# Mutating a helical minibinder against a DUF4411 family protein

The target is a DUF4411 family protein from Pseudomonadota, and the starting design is a minibinder of 86 residues. All structures and binding outcomes here are computed predictions, not measurements.

Target sequence: MRYLIDSNIFITAKNVFYQFGFARCFWDLLIEWHNRDTVFSINAVKDELLKGNDELKDWINNKLPDSFFQDHFLSVNSYAKLMQYSQTLPVKDIAKQEFARIDNADSWLIAHAMQHNFAIITQEKRDINNKKRIMIPNVAYDHNVQTITLFEFMEQYAGHNFSVK

Starting design: MTPEEAKKKMAELAVILKDLKGQVDSLYDKYVSLVKNGGSTKKQSAESKAKLRNTLEQFFYYLIDLYQTAKAGGNVDVSEPFKRMN

In silico complex, binder last:
Amino acid sequence: MRYLIDSNIFITAKNVFYQFGFARCFWDLLIEWHNRDTVFSINAVKDELLKGNDELKDWINNKLPDSFFQDHFLSVNSYAKLMQYSQTLPVKDIAKQEFARIDNADSWLIAHAMQHNFAIITQEKRDINNKKRIMIPNVAYDHNVQTITLFEFMEQYAGHNFSVK
Amino acid sequence: MTPEEAKKKMAELAVILKDLKGQVDSLYDKYVSLVKNGGSTKKQSAESKAKLRNTLEQFFYYLIDLYQTAKAGGNVDVSEPFKRMN
Repeated sequence: MRYLIDSNIFITAKNVFYQFGFARCFWDLLIEWHNRDTVFSINAVKDELLKGNDELKDWINNKLPDSFFQDHFLSVNSYAKLMQYSQTLPVKDIAKQEFARIDNADSWLIAHAMQHNFAIITQEKRDINNKKRIMIPNVAYDHNVQTITLFEFMEQYAGHNFSVK
Repeated sequence: MTPEEAKKKMAELAVILKDLKGQVDSLYDKYVSLVKNGGSTKKQSAESKAKLRNTLEQFFYYLIDLYQTAKAGGNVDVSEPFKRMN
């Protein structure tokens, strides 16, 4: 199975769970999982992350292979289907407009997963009552795209890499 | 807005959307060909991508207008316009 990582995974890892100052192995694991053809993301996510002008930008530019971020414009057909689908959702108009914004990484991420057979790593949870945002798991499940949390992914794929010697 | 006014505007939007859909499909095929064929330059593929991106934005602008018009007319059925676009 191949996986796409959403933007928030990188942001919360940097700011909270796996800061570069104490959890460098997490960032090394991302590169290793990519080299094993397991973990990727898309250029829309990259563009969002580069706005931060921080350690994450430096790591992306200097350590992460360019192949990690795929060209989401190769998923236009699935993106168009998602845009029509999103207009039928029982959510506020502002949520639909934000989902349809051409720079929105979440909508492209789901489209790319549909088109090229990826699962998605996201901390978002299915929430059918949220009228303010279109949630990745809600849309993904309607389109046979699997989602998994980062911590569930780590339990399956990290092995002994976080052990103390 | 009355249902009749909404249906008239939706028919006009469907014509625009059909034309833009055709342009998107053509630009998408061109972009994919440039990226997958080794003969294109980074400048050529970037220019092709920009045209595709701009036309996609226009398409979705009118798509949202279609759905908002249907809602304003009392939830007019959008299924007929979509059959013509697909």

The binder rests mainly on its second helix. From there, Lys49, Leu52 and Arg53 gather around the target's Phe73, while Leu56 reaches the target's Val76, Ile102 and Trp108. Farther along, Phe60, Leu63 and Tyr67 follow the target helix bearing Met83 and Gln87. The binder's first helix adds Tyr28 and Tyr31, which hydrogen-bond to the target's Leu74 backbone and Asp71, respectively. Each round makes a mutation in the incumbent, the best design so far.

Round 1. F59W is examined for binding, and the prediction is a gain over the starting design. Phe59, on the binder's second helix, has no lasting contact with the target, whereas Trp59 lies against the target's Ala80, Met83 and Gln84. The larger indole ring probably spans a gap that phenylalanine cannot. Elsewhere, binder Asn86 gains a hydrogen bond to target Gln84, and binder Phe60 trades the target's Tyr79 and Ala80 for Ala100. F59W is carried forward.

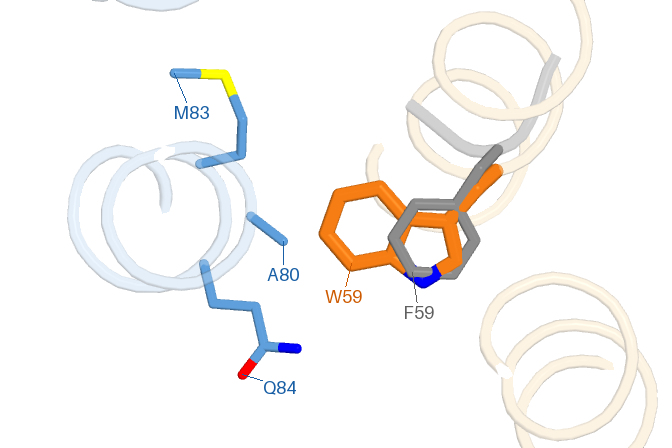
F59W beside target Ala80, Met83 and Gln84, with the old side chain gray, the new one orange and target residues blue. Here and below, any dashes link polar atoms that lie close in one sampled model; the description keeps to bonds found in a majority of the models.

Round 2. L52I is predicted to make the binder far less potent than the incumbent. Leu52, on the second helix, nestles against the target's Phe73 and Val76, but with isoleucine no reliable pose emerges. The two side chains are the same size, so branching next to the backbone may be what spoils the fit.

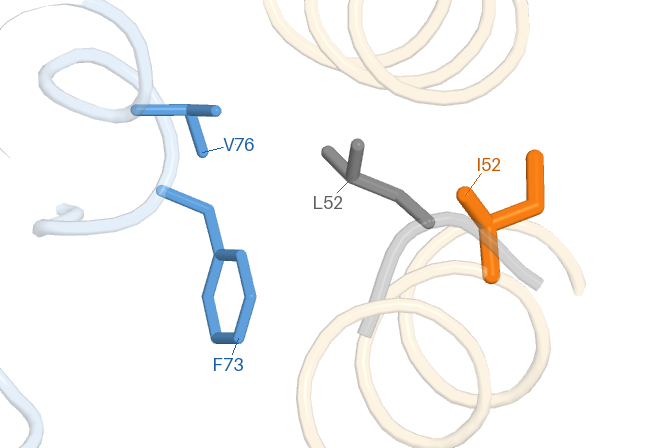
L52I, overlaid on the incumbent's pose, with target Phe73 and Val76.

Round 3. For Y28F, the computed change in binding is a large decrease. Binder Tyr28 touches the target's Leu74, Val76 and Asn77 and hydrogen-bonds to the Leu74 backbone. Phenylalanine keeps the ring but lacks the hydroxyl. The variant cannot be placed with confidence, so it offers no contacts to establish the cause.

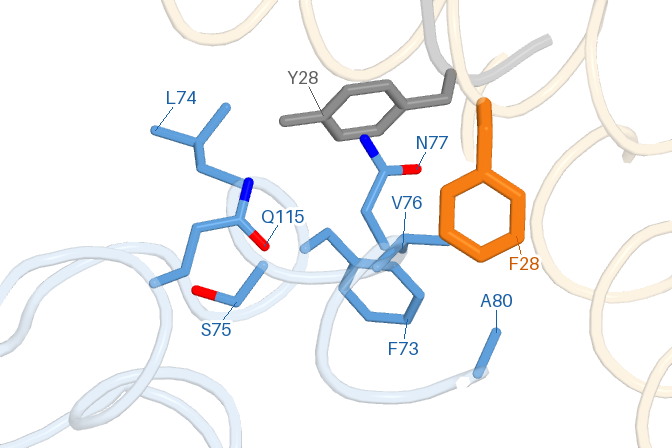
Y28F, overlaid on the incumbent's pose, near target Leu74, Val76 and Asn77.

Round 4. The N54G variant comes out level with the incumbent in modelled binding. Neither residue at this second-helix position holds a contact with the target. Glycine tends to destabilize helices, but no cost shows here. As with any tie, the incumbent stays.

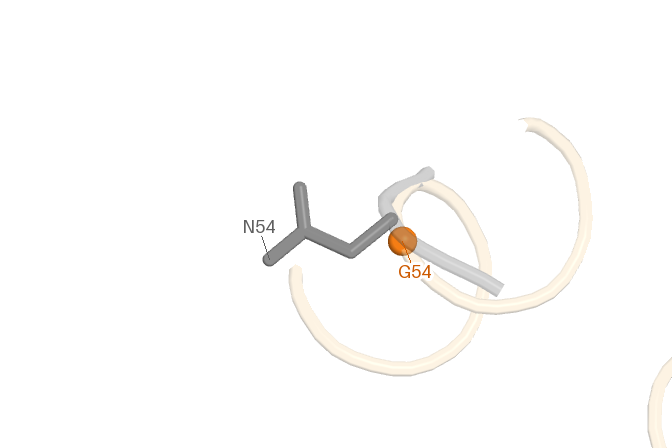
N54G, with no target residue near enough to draw.

Round 5. L52V is expected to leave the binder much weaker than the incumbent. Leucine's packing against target Phe73 and Val76 gives way to an uncertain pose. Valine shares isoleucine's beta branch, which suggests that this site needs leucine's shape, its greater preference for helices, or both.

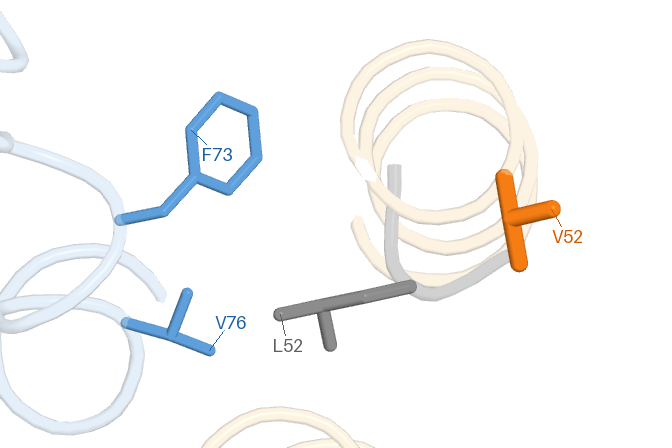
L52V, superimposed on the incumbent's pose, with target Phe73 and Val76.

Round 6. Predicted binding falls sharply with Y28E. No dependable pose is found once glutamate replaces the binder's tyrosine. A plausible reason is the cost of pulling a negative charge out of water to sit against the target's nonpolar Leu74 and Val76.

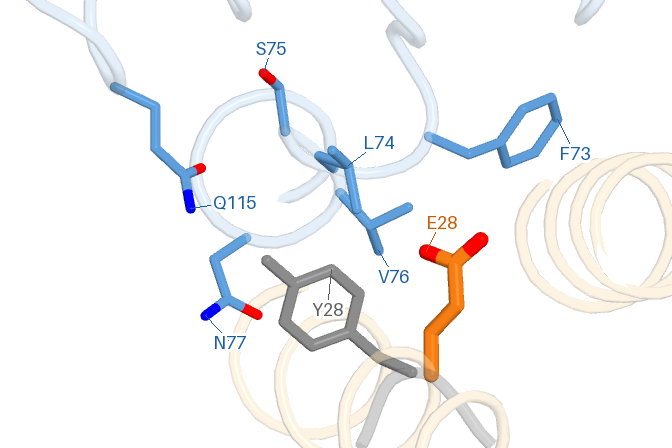
Y28E, superimposed on the incumbent's pose, near target Leu74, Val76 and Asn77.

Round 7. When Y28H is assessed for binding, the prediction is parity with the incumbent. Binder His28 still leans on the target's Leu74 and Val76, loses Asn77, and hydrogen-bonds to the backbone of Phe73 instead of Leu74. The smaller polar ring appears to find an alternative fit on the same patch.

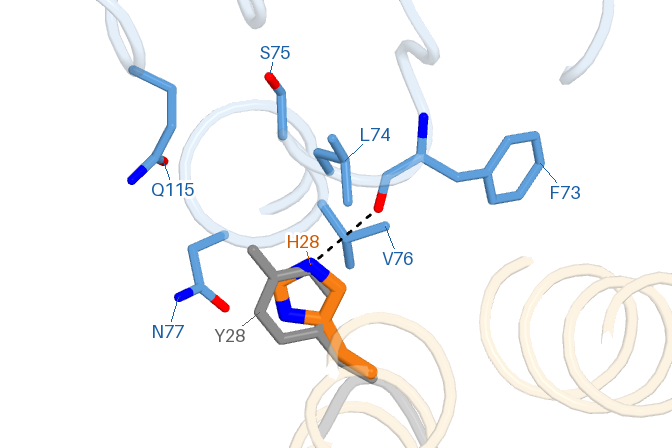
Y28H with target Phe73, Leu74, Val76 and their neighbors.

Round 8. F60T is predicted to make the binder more potent than the incumbent. Phe60, on the second helix, touches the target's Met83 and Ala100, while Thr60 keeps only Met83. The contacts alone do not explain the gain, though a smaller residue may ease crowding beside the binder's Trp59. F60T is carried forward, making the incumbent F59W/F60T.

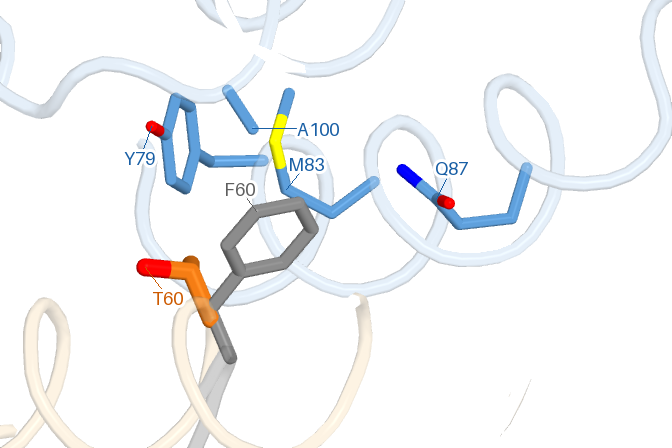
F60T with target Tyr79, Met83, Gln87 and Ala100.

Round 9. For D25N, computed binding is essentially unchanged. Aspartate and asparagine at this first-helix position both just graze the target's Asn77, so the charge seems to matter little. Binder Tyr31 loses its contact with target Phe73 at no evident cost.

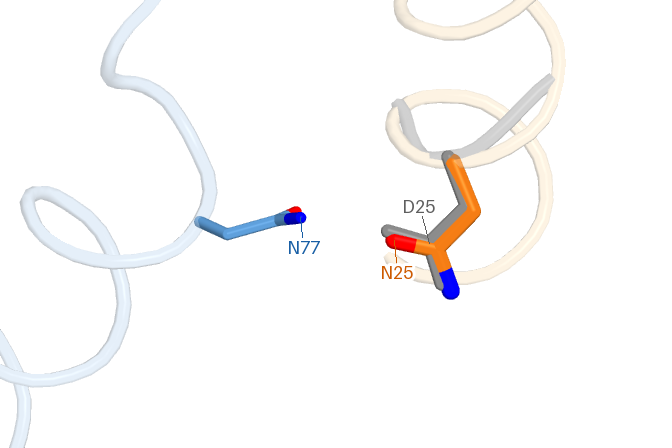
D25N beside target Asn77.

Round 10. The R53K variant matches the incumbent in predicted binding. Like arginine, binder Lys53 lies against the target's Phe73 and Ile102, and it also forms a salt bridge with target Asp103. Both residues have a long hydrocarbon stem, which may matter more here than the charge pair.

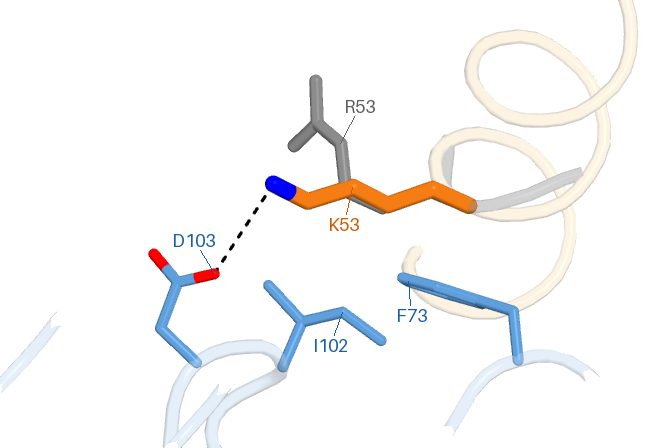
R53K with target Phe73, Ile102 and Asp103.

Round 11. A50E is expected to leave the binder about as potent as the incumbent. Neither alanine nor glutamate at this second-helix position steadily engages the target, so the added charge probably stays in water.

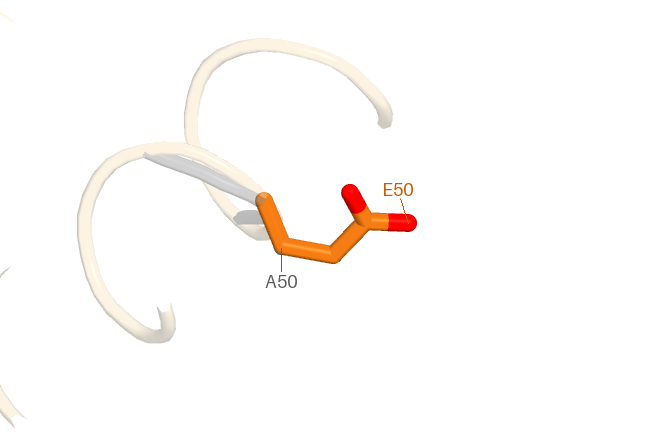
A50E, with no target residue within drawing range.

Round 12. Modelled binding shows no real change with K71R. Arginine preserves the salt bridge from the binder's second helix to target Asp93, but also sits near the positive charge of target Lys96. Binder Met85 loses touch with target Gln84. These differences seem to carry little net weight.

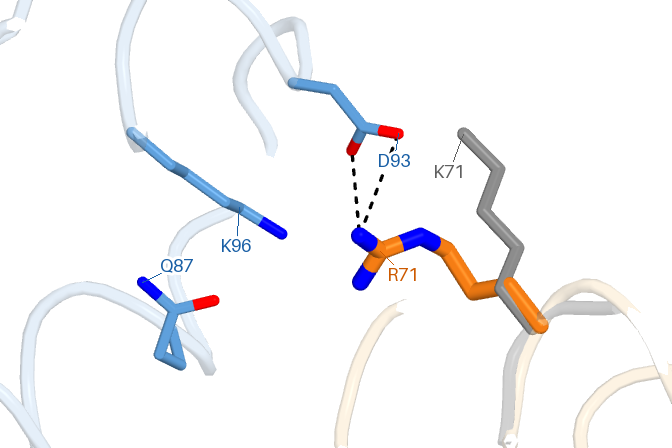
K71R with target Gln87, Asp93 and Lys96.

Round 13. V24I is examined for binding, and the prediction is a large loss against the incumbent. Val24, on the first helix, only brushes the target's Val76, and Ile24 keeps no regular contact. The pose moves, separating binder Tyr28 from target Asn77 and binder Tyr31 from target Phe73. The extra bulk may change how the first helix sits, so even a marginal contact can mark a sensitive position.

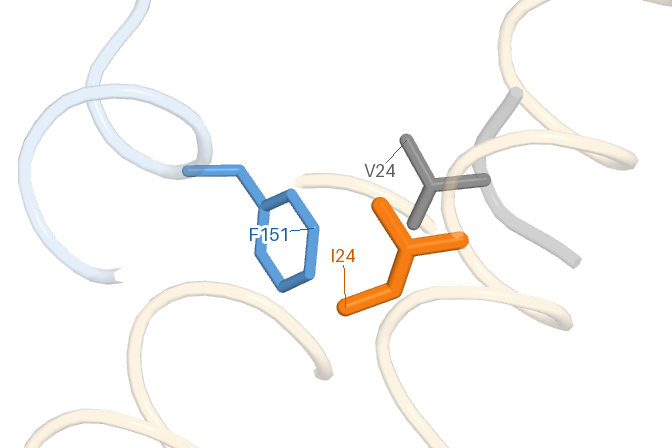
V24I near target Phe151, with the incumbent overlaid on the variant's pose.

Round 14. Y31V is predicted to render the binder far less potent than the incumbent. Binder Tyr31 hydrogen-bonds to the target's Asp71 and rests against Asp71, Phe73 and Leu74. With valine there is no trustworthy pose. It lacks both the reach and the hydroxyl, and this mutation cannot separate their contributions.

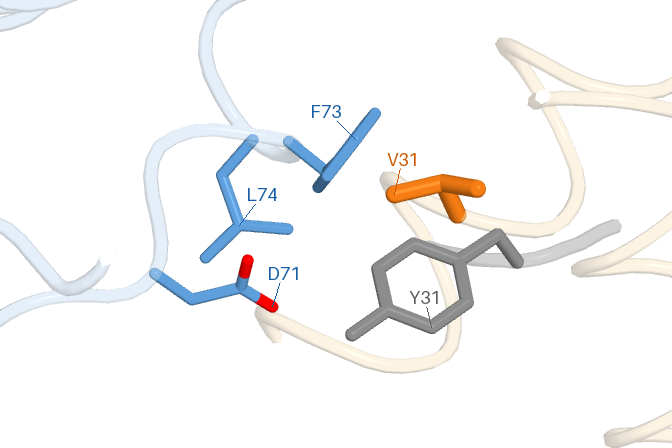
Y31V, overlaid on the incumbent's pose, with target Asp71, Phe73 and Leu74.

Round 15. For K51A, computed binding stays about the same. Neither the lysine nor the alanine makes a persistent target contact, and alanine suits helices, so the binder's second helix is probably undisturbed.

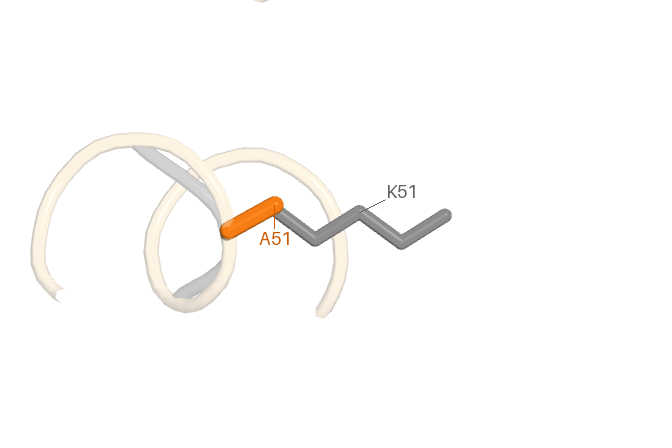
K51A, with no target residue close enough to show.

Round 16. The K71E variant ties with the incumbent in predicted binding. The salt bridge to target Asp93 becomes a pairing of like charges, and the binder's Phe82, Met85 and Asn86 lose their contacts with target Gln84. Tolerance of a full charge reversal suggests that the bridge contributes little, perhaps because water screens it.

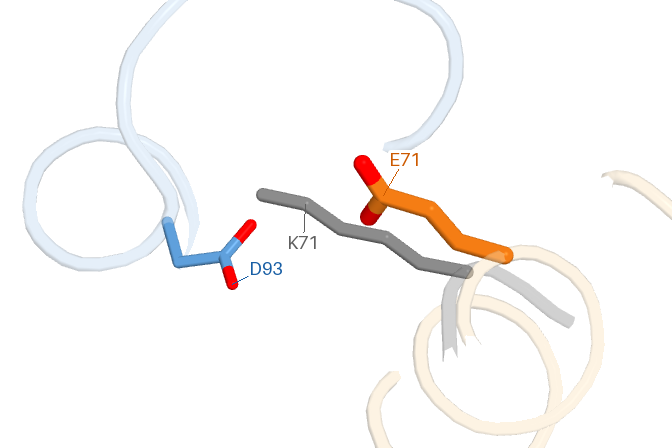
K71E beside target Asp93.

Round 17. W59K is expected to make binding much weaker than the incumbent's. Binder Trp59 covers the target's Ala80, Met83 and Gln84, whereas the lysine variant has no convincing placement. A slender, charged chain is probably a poor substitute for a broad ring on this largely nonpolar patch.

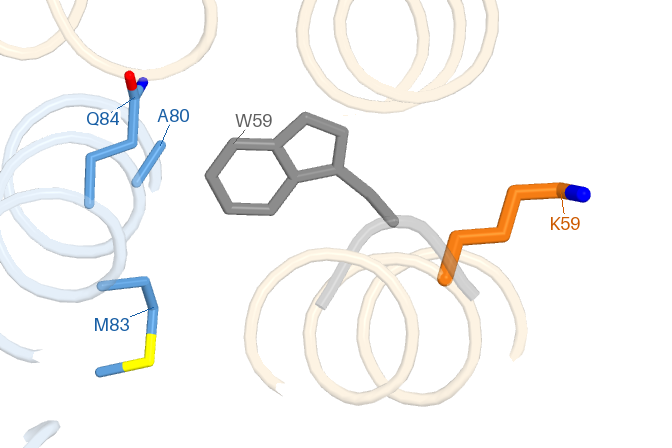
W59K, superimposed on the incumbent's pose, with target Ala80, Met83 and Gln84.

Round 18. Predicted binding is about unchanged with Y28L. Binder Leu28 touches only target Val76 and makes no hydrogen bond, while binder Tyr31 and Leu52 lose contact with target Phe73 and Val76, respectively. The backbone hydrogen bond therefore looks dispensable, and its loss cannot by itself account for Y28F. The contacts do not explain why leucine is tolerated and phenylalanine is not.

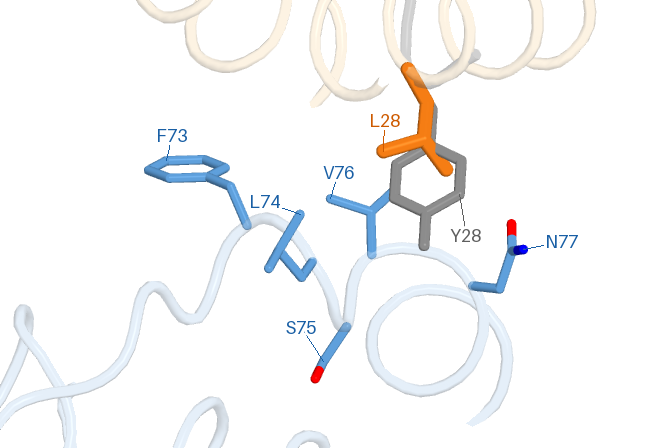
Y28L with target Leu74, Val76, Asn77 and their neighbors.

The best design overall is F59W/F60T, which is predicted to bind far better than the start and has a confidently modelled interface.

Final design: MTPEEAKKKMAELAVILKDLKGQVDSLYDKYVSLVKNGGSTKKQSAESKAKLRNTLEQWTYYLIDLYQTAKAGGNVDVSEPFKRMN

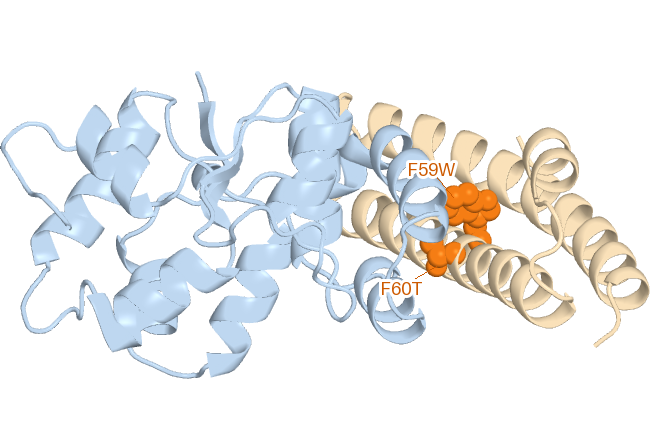
The final complex, with the target pale blue, the binder pale orange and the F59W/F60T side chains as orange spheres.

Against this target, the predictions favor close packing on two patches. On the target's Ala80, Met83 and Gln84, they favor tryptophan at binder position 59 and, alongside it, threonine over phenylalanine at 60. Around the target's Asp71, Phe73, Leu74 and Val76, they favor the binder's Leu52 and Tyr31, with valine kept at 24 and tyrosine, histidine or leucine at 28. Binder Leu56 and Leu63 also sit in the modelled interface, though their importance is untested.

The changes tried at binder positions 25, 50, 51, 53, 54 and 71, many of which alter charge, make little predicted difference. The predictions argue against beta-branched residues at 52, isoleucine at 24, valine at 31, phenylalanine or glutamate at 28, and lysine at 59.